# Side-chain swaps in a minibinder against a ThuA-like protein

The target is a ThuA-like domain-containing protein from Planctomycetia.

Target sequence: MDAPFGTNWTTHTRTGQMQRTPFWMLLLVISWSMAVASHAAEKRLLLLGQGPDGHPRLTHEYRAGVRVVARCLQSHPDVKLRVVSADGSWPEGPDLIRQADAVVLFLSEGAKWLQQDARRFQAFAQLAQRRGGLVVLHWGMGTRPANYIDRFLQLFGACHGGQDRKYQVVQRVARIAPPAHPVTSGIKDFDIRDEFYYRLKRVRSASPPTPLLTVPIDGRREMVAWAWQRPDGGRSFGFSGLHFHENWARVEYRRLVVQGVLWTLQLPIPADGLAVGITPEDLRLKRP

Starting binder sequence: MDLSDLDLEDGDTYEFYQKAYDPDDNTLYVVYLVRRPDGSIYYDTLEYNLTTGERRKVRQPHRH

Structure prediction before any mutation:
Amino acid sequence: MDAPFGTNWTTHTRTGQMQRTPFWMLLLVISWSMAVASHAAEKRLLLLGQGPDGHPRLTHEYRAGVRVVARCLQSHPDVKLRVVSADGSWPEGPDLIRQADAVVLFLSEGAKWLQQDARRFQAFAQLAQRRGGLVVLHWGMGTRPANYIDRFLQLFGACHGGQDRKYQVVQRVARIAPPAHPVTSGIKDFDIRDEFYYRLKRVRSASPPTPLLTVPIDGRREMVAWAWQRPDGGRSFGFSGLHFHENWARVEYRRLVVQGVLWTLQLPIPADGLAVGITPEDLRLKRP
Amino acid sequence: MDLSDLDLEDGDTYEFYQKAYDPDDNTLYVVYLVRRPDGSIYYDTLEYNLTTGERRKVRQPHRH
């Protein structure tokens, strides 16, 4: 049972006065004890996947991918999860987003998708304005039409969009970007094969996104994951890998994403990294 | 794996893209990018069902 928020603290008891405590002082003391015994409210995390979008099987596995995130967080004492496949018109979406403390977006052309329903876009903008967490994975940061880039940047900090967008399958050592950031706790440089979106469009901000992970592509070290302390006071995290579903088997990937989520929820991250163990069954495309 | 299963036409080029096993259907998926002479690109997935021995090709357009 969650305790209520704190009550009024203005009660003063004078030494040598009447032996009777005023009734409102007794209510304040009881309320005070209940407030001291309570924990902060659980953070509500909305995980948005989607059905197939025409990519080959075992790539762009949005439903299965968000289920892996859910499995990594299912026992977290401060996180309450909801896993949703945001298919079709998704008319319940704006209400669900309004109830969330953070949203993970792992679905097709998310920058476009987010703006194709004015109420959905408004719900995301309101989440940002109340300092909510915004997480975006792979094609969730994307749009083929360039006209959906700019408003997405204001929410997520970076975007894979327009005709000039860059993406490539590479096998490279992914490097943890200095200086150390809580989201990369317990992660060292690692070899990986994935399709990374790179040379992302970036928000113009006095406080720009912080690179978290880089990969050498086309002769340059490219940002593929970022953390962004937004001007509204909330936090965004993005990761442009996760094209290949098998990469969820990598502890470095699960840690990066799950710790990115926790950071956007403003929850603590262990200095040695969160335990993110899964079983092979957790990687299945279908739930039994 | 048999590249003849790609059923390539004159002027096509191809490159290996992915090999992945799915235990849910006991099937090996081998994906190639196939480029047509007109510049169009497809993901051609060769599916090898290890239970039945069946083989098939599924073609999907590659998106820019």

Every structure and outcome here is a computed prediction, and none rests on a binding measurement.

## The binder's tail, loops and outer strands

The first design, A20->R/H64->N, is predicted to destabilize the complex relative to the starting binder. It puts a long, positive side chain on the binder's first strand and a small amide at its C-terminus. Neither binder settles into a reliable position on the target, so no contacts explain the result.

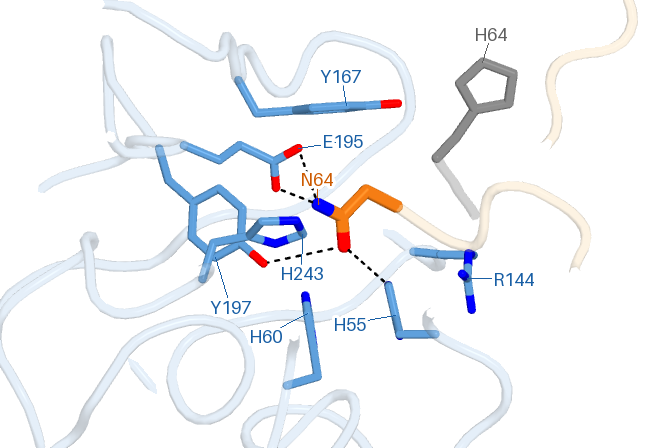
H64->N near target H55, Y167 and E195, with the old binder laid onto the new pose; the old side chain is gray, the new one orange and the target's residues blue. These views use one predicted model apiece and draw its polar contacts as dashes; some don't hold up in repeat predictions, and the text doesn't count them.

With D22->A/H62->M, the complex is also predicted to be less stable than at the start. The binder gives up a negative charge on its first strand and takes a hydrophobic methionine in its tail. Its placement remains uncertain.

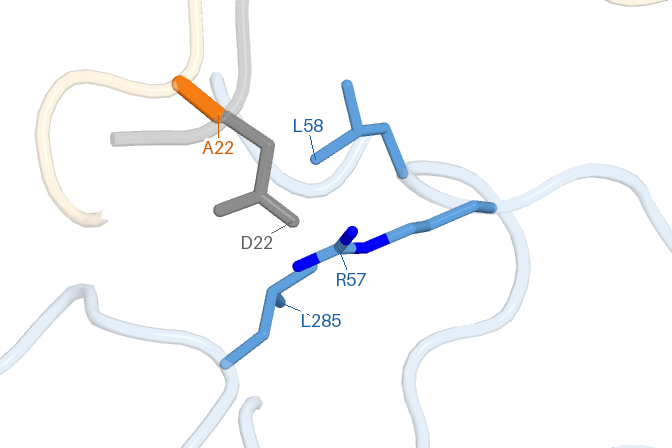
D22->A with target R57, L58 and L285.

L50->A/H64->R is likewise predicted to destabilize the complex. One swap trims a leucine in a binder loop, and the other ends the chain with a positive side chain. Again, no dependable binding mode emerges.

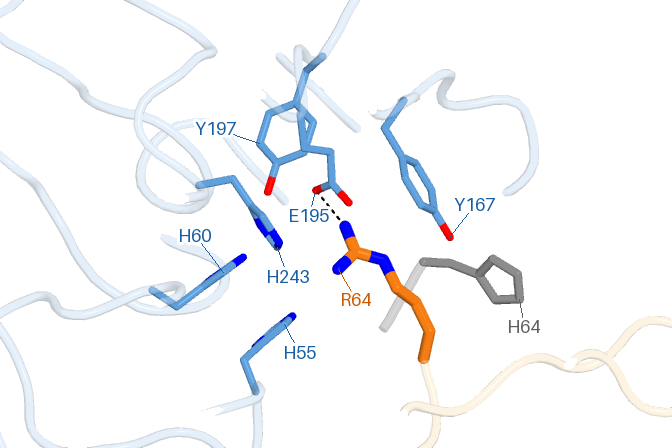
H64->R near target H55, Y167 and E195, with the old binder laid onto the new pose.

For D24->P/Q60->K, the prediction is another loss of stability. Proline restricts a binder loop and removes an acid, while lysine adds positive charge to the fourth strand. The model cannot place either against the target with confidence, and the starting binder remains the current lead.

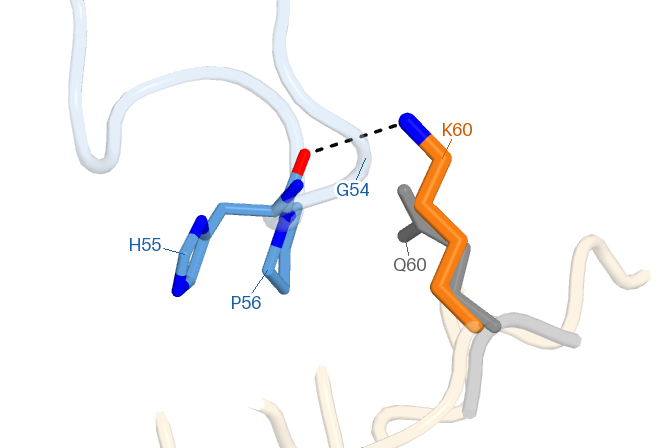
Q60->K with target G54, H55 and P56.

## Around target Y167 and H243

V31->T/H62->Y is predicted to stabilize the complex, and the binder now takes up a defined position. In its tail, Y62 lies against target Y167 and hydrogen bonds to it. Tyrosine suits such a neighbor because it offers both a broad ring and a hydroxyl. T31, on the binder's second strand, makes no lasting contact. That suggests Y62 matters more, although the swaps are not tested apart. Both are carried forward in the current lead.

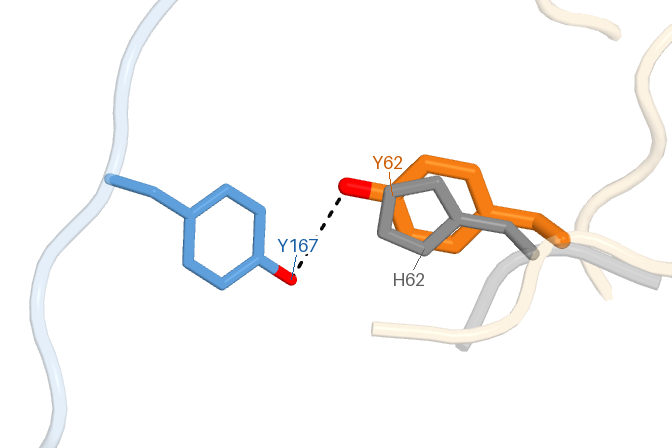
H62->Y beside target Y167.

Applied to this lead, Y17->M/Y43->F is predicted to destabilize the complex. Binder Y17, on the first strand, normally rests against target V169, H243 and F244, hydrogen bonds to H243 and uses its backbone to bond with R193. Binder Y43, on the third strand, leans on target P56. After the swaps, the defined binding mode is gone. Phenylalanine keeps a ring at 43, whereas methionine has neither ring nor hydroxyl, so position 17 is the likelier cause. The lead keeps both tyrosines.

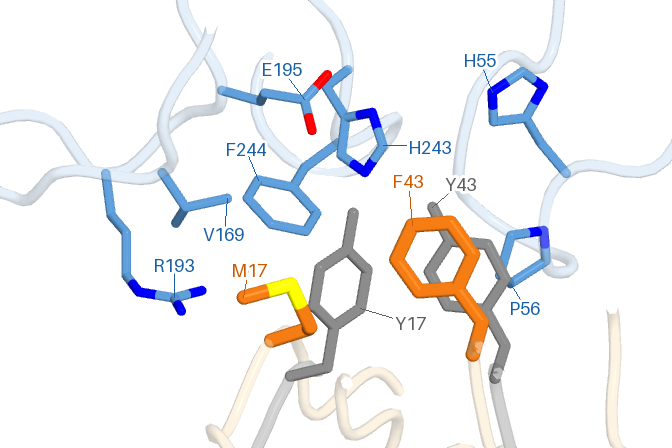
Y17->M/Y43->F with target P56, V169, R193, H243 and F244.

## The tail beside target R144 and R165

R63->D/H64->N is predicted to stabilize the complex greatly. Binder R63 makes a backbone hydrogen bond to target R144, but it also holds its positive charge close to that arginine. D63 keeps the backbone bond, fits against R144 and forms salt bridges with target R144 and R165. A likely repulsion thus becomes an attraction.

Next door, binder H64 bonds to target R165 and E195 and touches Y167. N64 keeps those partners, adds hydrogen bonds to target H55 and, through its backbone, to H160 and Y167, and nestles among H55, Y167, E195 and Y197. Elsewhere, binder Y43 and Q60 gain contact with target H55, while binder Y62 loses its hydrogen bond to target Y167. Both swaps plausibly contribute, and both enter the current lead. H64->N also appears in the unsuccessful first design, so a swap that loses in one pairing can still belong to a better binder.

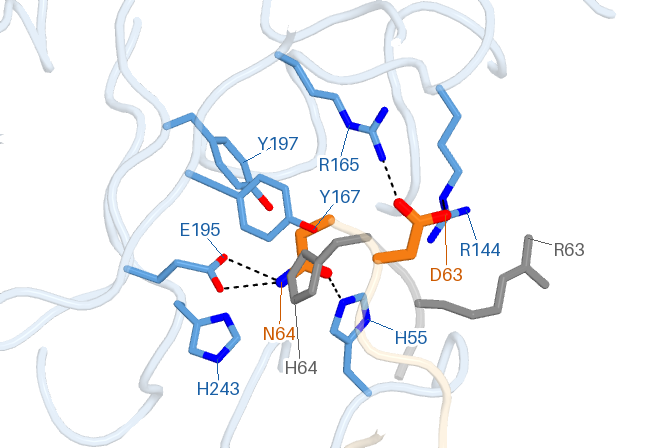
R63->D/H64->N among target H55, R144, R165, Y167 and E195.

Y43->F/D63->R is predicted to destabilize the complex severely. With arginine back at binder position 63, the salt bridges to target R144 and R165 vanish, and the residue makes only a backbone hydrogen bond to target H55. Binder F43 still meets target P56 but no longer H55, and binder Q60 loses its packing against target G54 and H55. The charge reversal is the most plausible cause, and keeping N64 is not enough to rescue the design.

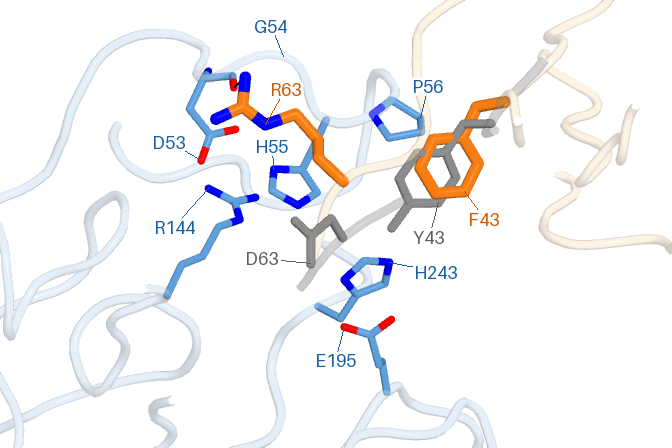
Y43->F/D63->R with target G54, H55, P56 and R144.

## The binder's strands along target P56 to T59 and F244

A20->P/D22->S lowers the predicted stability of the complex. In the current lead, binder A20 sits against target L58, and binder D22 forms a salt bridge with target R57. Neither replacement holds a steady contact. Binder Q18 and Y21 pick up packing against target L58, but binder D24 loses its salt bridge to target R284. Serine cannot replace the charge, and proline, lacking a backbone NH, generally fits strands poorly, so either swap could be responsible.

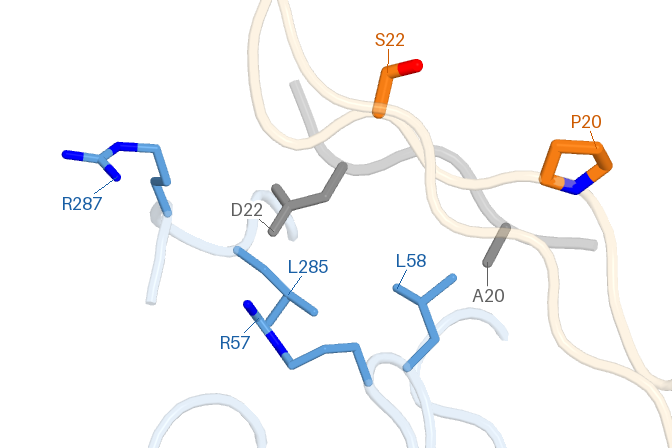
A20->P/D22->S beside target R57 and L58.

T31->F/T45->Y brings a large predicted destabilization. Both binder threonines only graze target P56. F31 makes fuller contact with that proline, but Y45 finds no steady partner. Meanwhile, binder Q60 loses its packing against target G54 and H55 and its hydrogen bond to the H55 backbone. Bulky rings on neighboring strands may shift the binder against this target loop, costing more than the added contact returns.

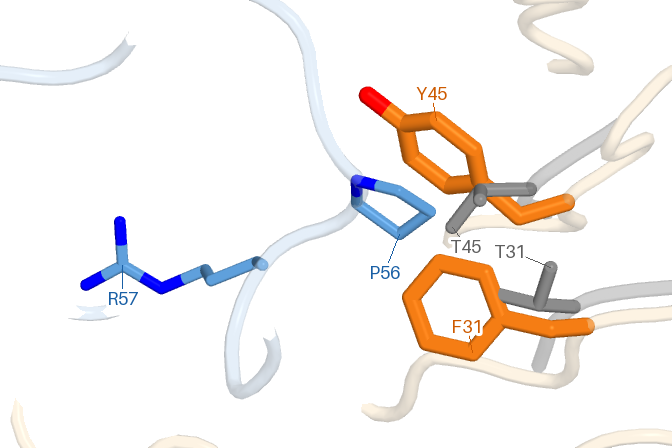
T31->F/T45->Y beside target P56 and R57.

Y17->V/T31->D is also predicted to destabilize the complex strongly. Binder V17 keeps the backbone bond to target R193 and the contact with F244. It loses the tyrosine's packing against target V169 and its hydrogen bonds to E195 and H243. Binder D31 merely brushes target P56 and T59, forming no salt bridge. Binder Y43 now reaches target H243, apparently without making up the loss. Together with the methionine design, this suggests that position 17 benefits from tyrosine's reach and hydroxyl.

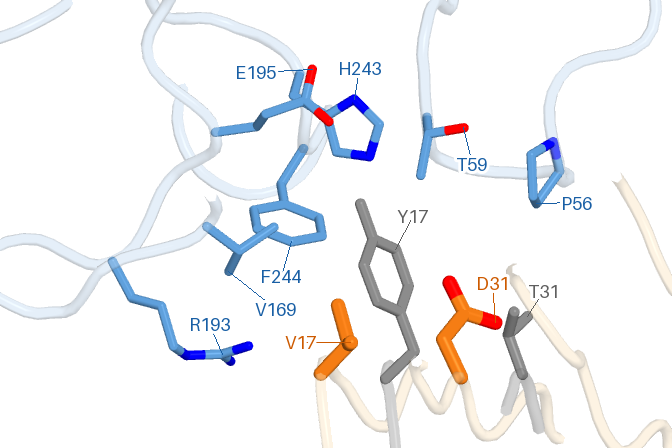
Y17->V/T31->D with target P56, T59, V169, E195, H243 and F244.

Q18->H/Q60->T is predicted to leave stability essentially unchanged. Binder H18 retains the glutamine's contact with target F244 and adds hydrogen bonds to R193 and E246. Binder Q60 lies along target G54 to P56 and bonds to the backbone of G54 and H55, whereas the shorter T60 hardly reaches that loop. The gain and the loss may cancel, and neither swap is kept.

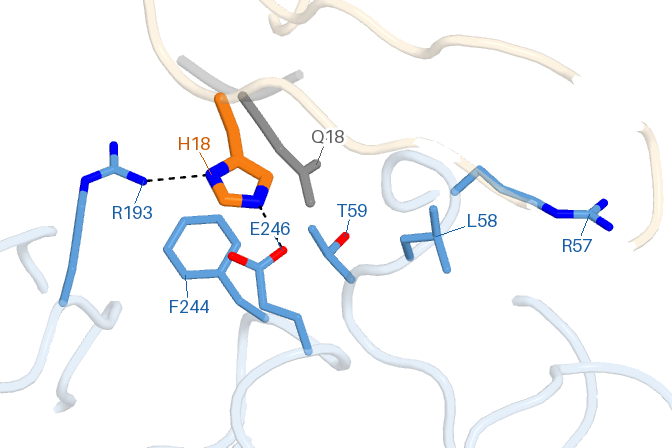
Q18->H with target R193, F244 and E246.

T31->Y/Y43->I is predicted to stabilize the complex. Where binder T31 only skims target P56, Y31 lies across P56 and R57 and hydrogen bonds to the R57 backbone. Binder I43 keeps the old tyrosine's contact with target P56 but gives up H55. The binder's first strand also engages further: F16 gains a backbone bond to target R193, Y17 reaches target P56 and Q18 meets target L58. Contacts from binder P23 and D24 to target R284 are lost.

Unlike the earlier F31, tyrosine has a hydroxyl to offer the target backbone, and the smaller residue at 43 may make room for its ring. Both ideas are inferences, since the partner swaps differ. Y31 and I43 join the current lead.

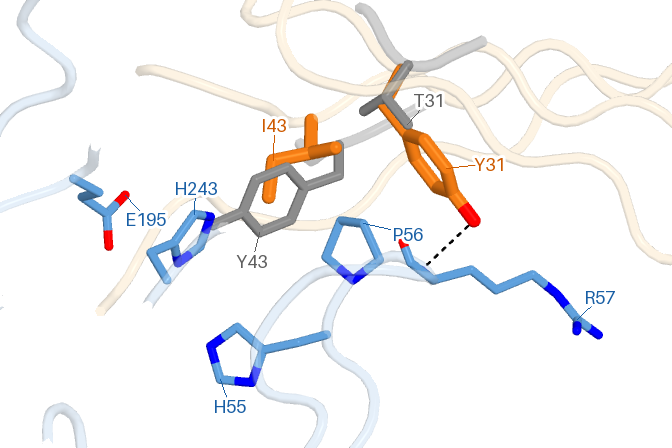
T31->Y/Y43->I beside target H55, P56 and R57.

## Target arginines R57, R144 and R193

Y31->T/D63->R is predicted to destabilize the complex sharply. Binder T31 loses the tyrosine's hold on target P56 and R57. Binder R63 gives up the salt bridges to target R144 and R165 and again brings like charge near R144. Both swaps remove contacts, so their shares cannot be separated. Still, each return to arginine at 63 accompanies a large loss, which supports the case for an acid there.

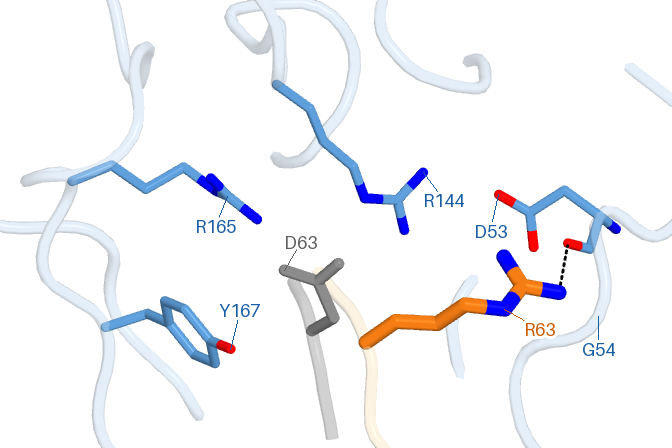
D63->R with target R144, R165 and Y167.

With F16->R/A20->P, the complex is predicted to be far less stable. In the current lead, the backbone of binder F16 bonds to target R193, and binder A20 fits against target R57 and L58. The new design has no reliable placement, so its contacts cannot explain the loss. Arginine may be repelled by target R193, and proline may distort the strand that carries binder Y17. Neither swap is kept.

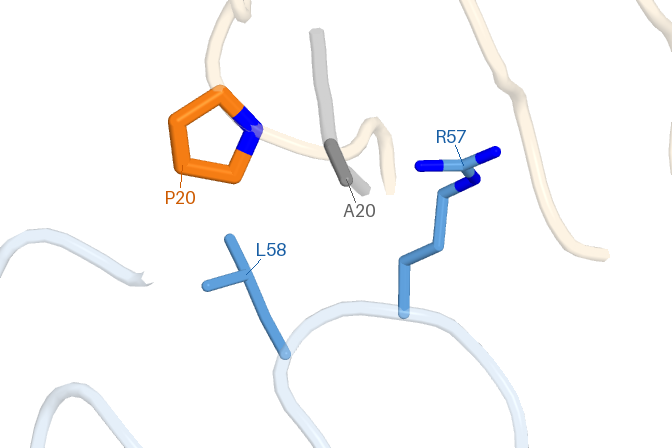
A20->P beside target R57 and L58, with the variant laid onto the earlier design's pose.

## The whole interface

The best design overall is the one produced by T31->Y/Y43->I. It differs from the start by V31->Y/Y43->I/H62->Y/R63->D/H64->N and is predicted to form a far more stable complex, with a confidently modelled interface.

Final binder sequence: MDLSDLDLEDGDTYEFYQKAYDPDDNTLYVYYLVRRPDGSIYIDTLEYNLTTGERRKVRQPYDN

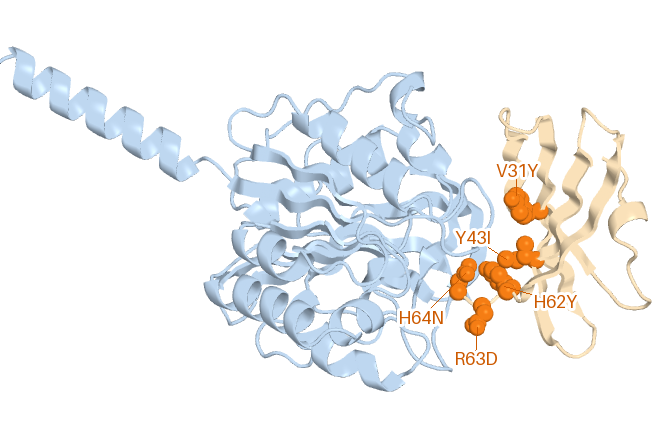
The final complex, with the target pale blue, the binder pale orange and the side chains that differ from the start as orange spheres.

In the binder's tail, the predictions favor an acid at 63 facing target R144 and R165. They flank it with tyrosine at 62 and a small amide at 64, both packing and hydrogen bonding around target Y167 and E195.

On the strands, they favor tyrosine at 17 to reach target V169, E195, H243 and F244. Along the target loop from G54 to L58, they favor tyrosine at binder position 31 paired with isoleucine at 43. The best design also keeps a small residue at 20, an acid at 22 for target R57 and a polar side chain at 60 long enough to reach the target backbone.

The predictions disfavor positive charge at 63 and possibly 16, proline at 20, nonaromatic replacements for Y17, and bulky rings added at 31 and 45 together. Because every swap comes with a partner, the firmest lessons are those that recur across designs: keep D63 and Y17, and keep proline out of position 20.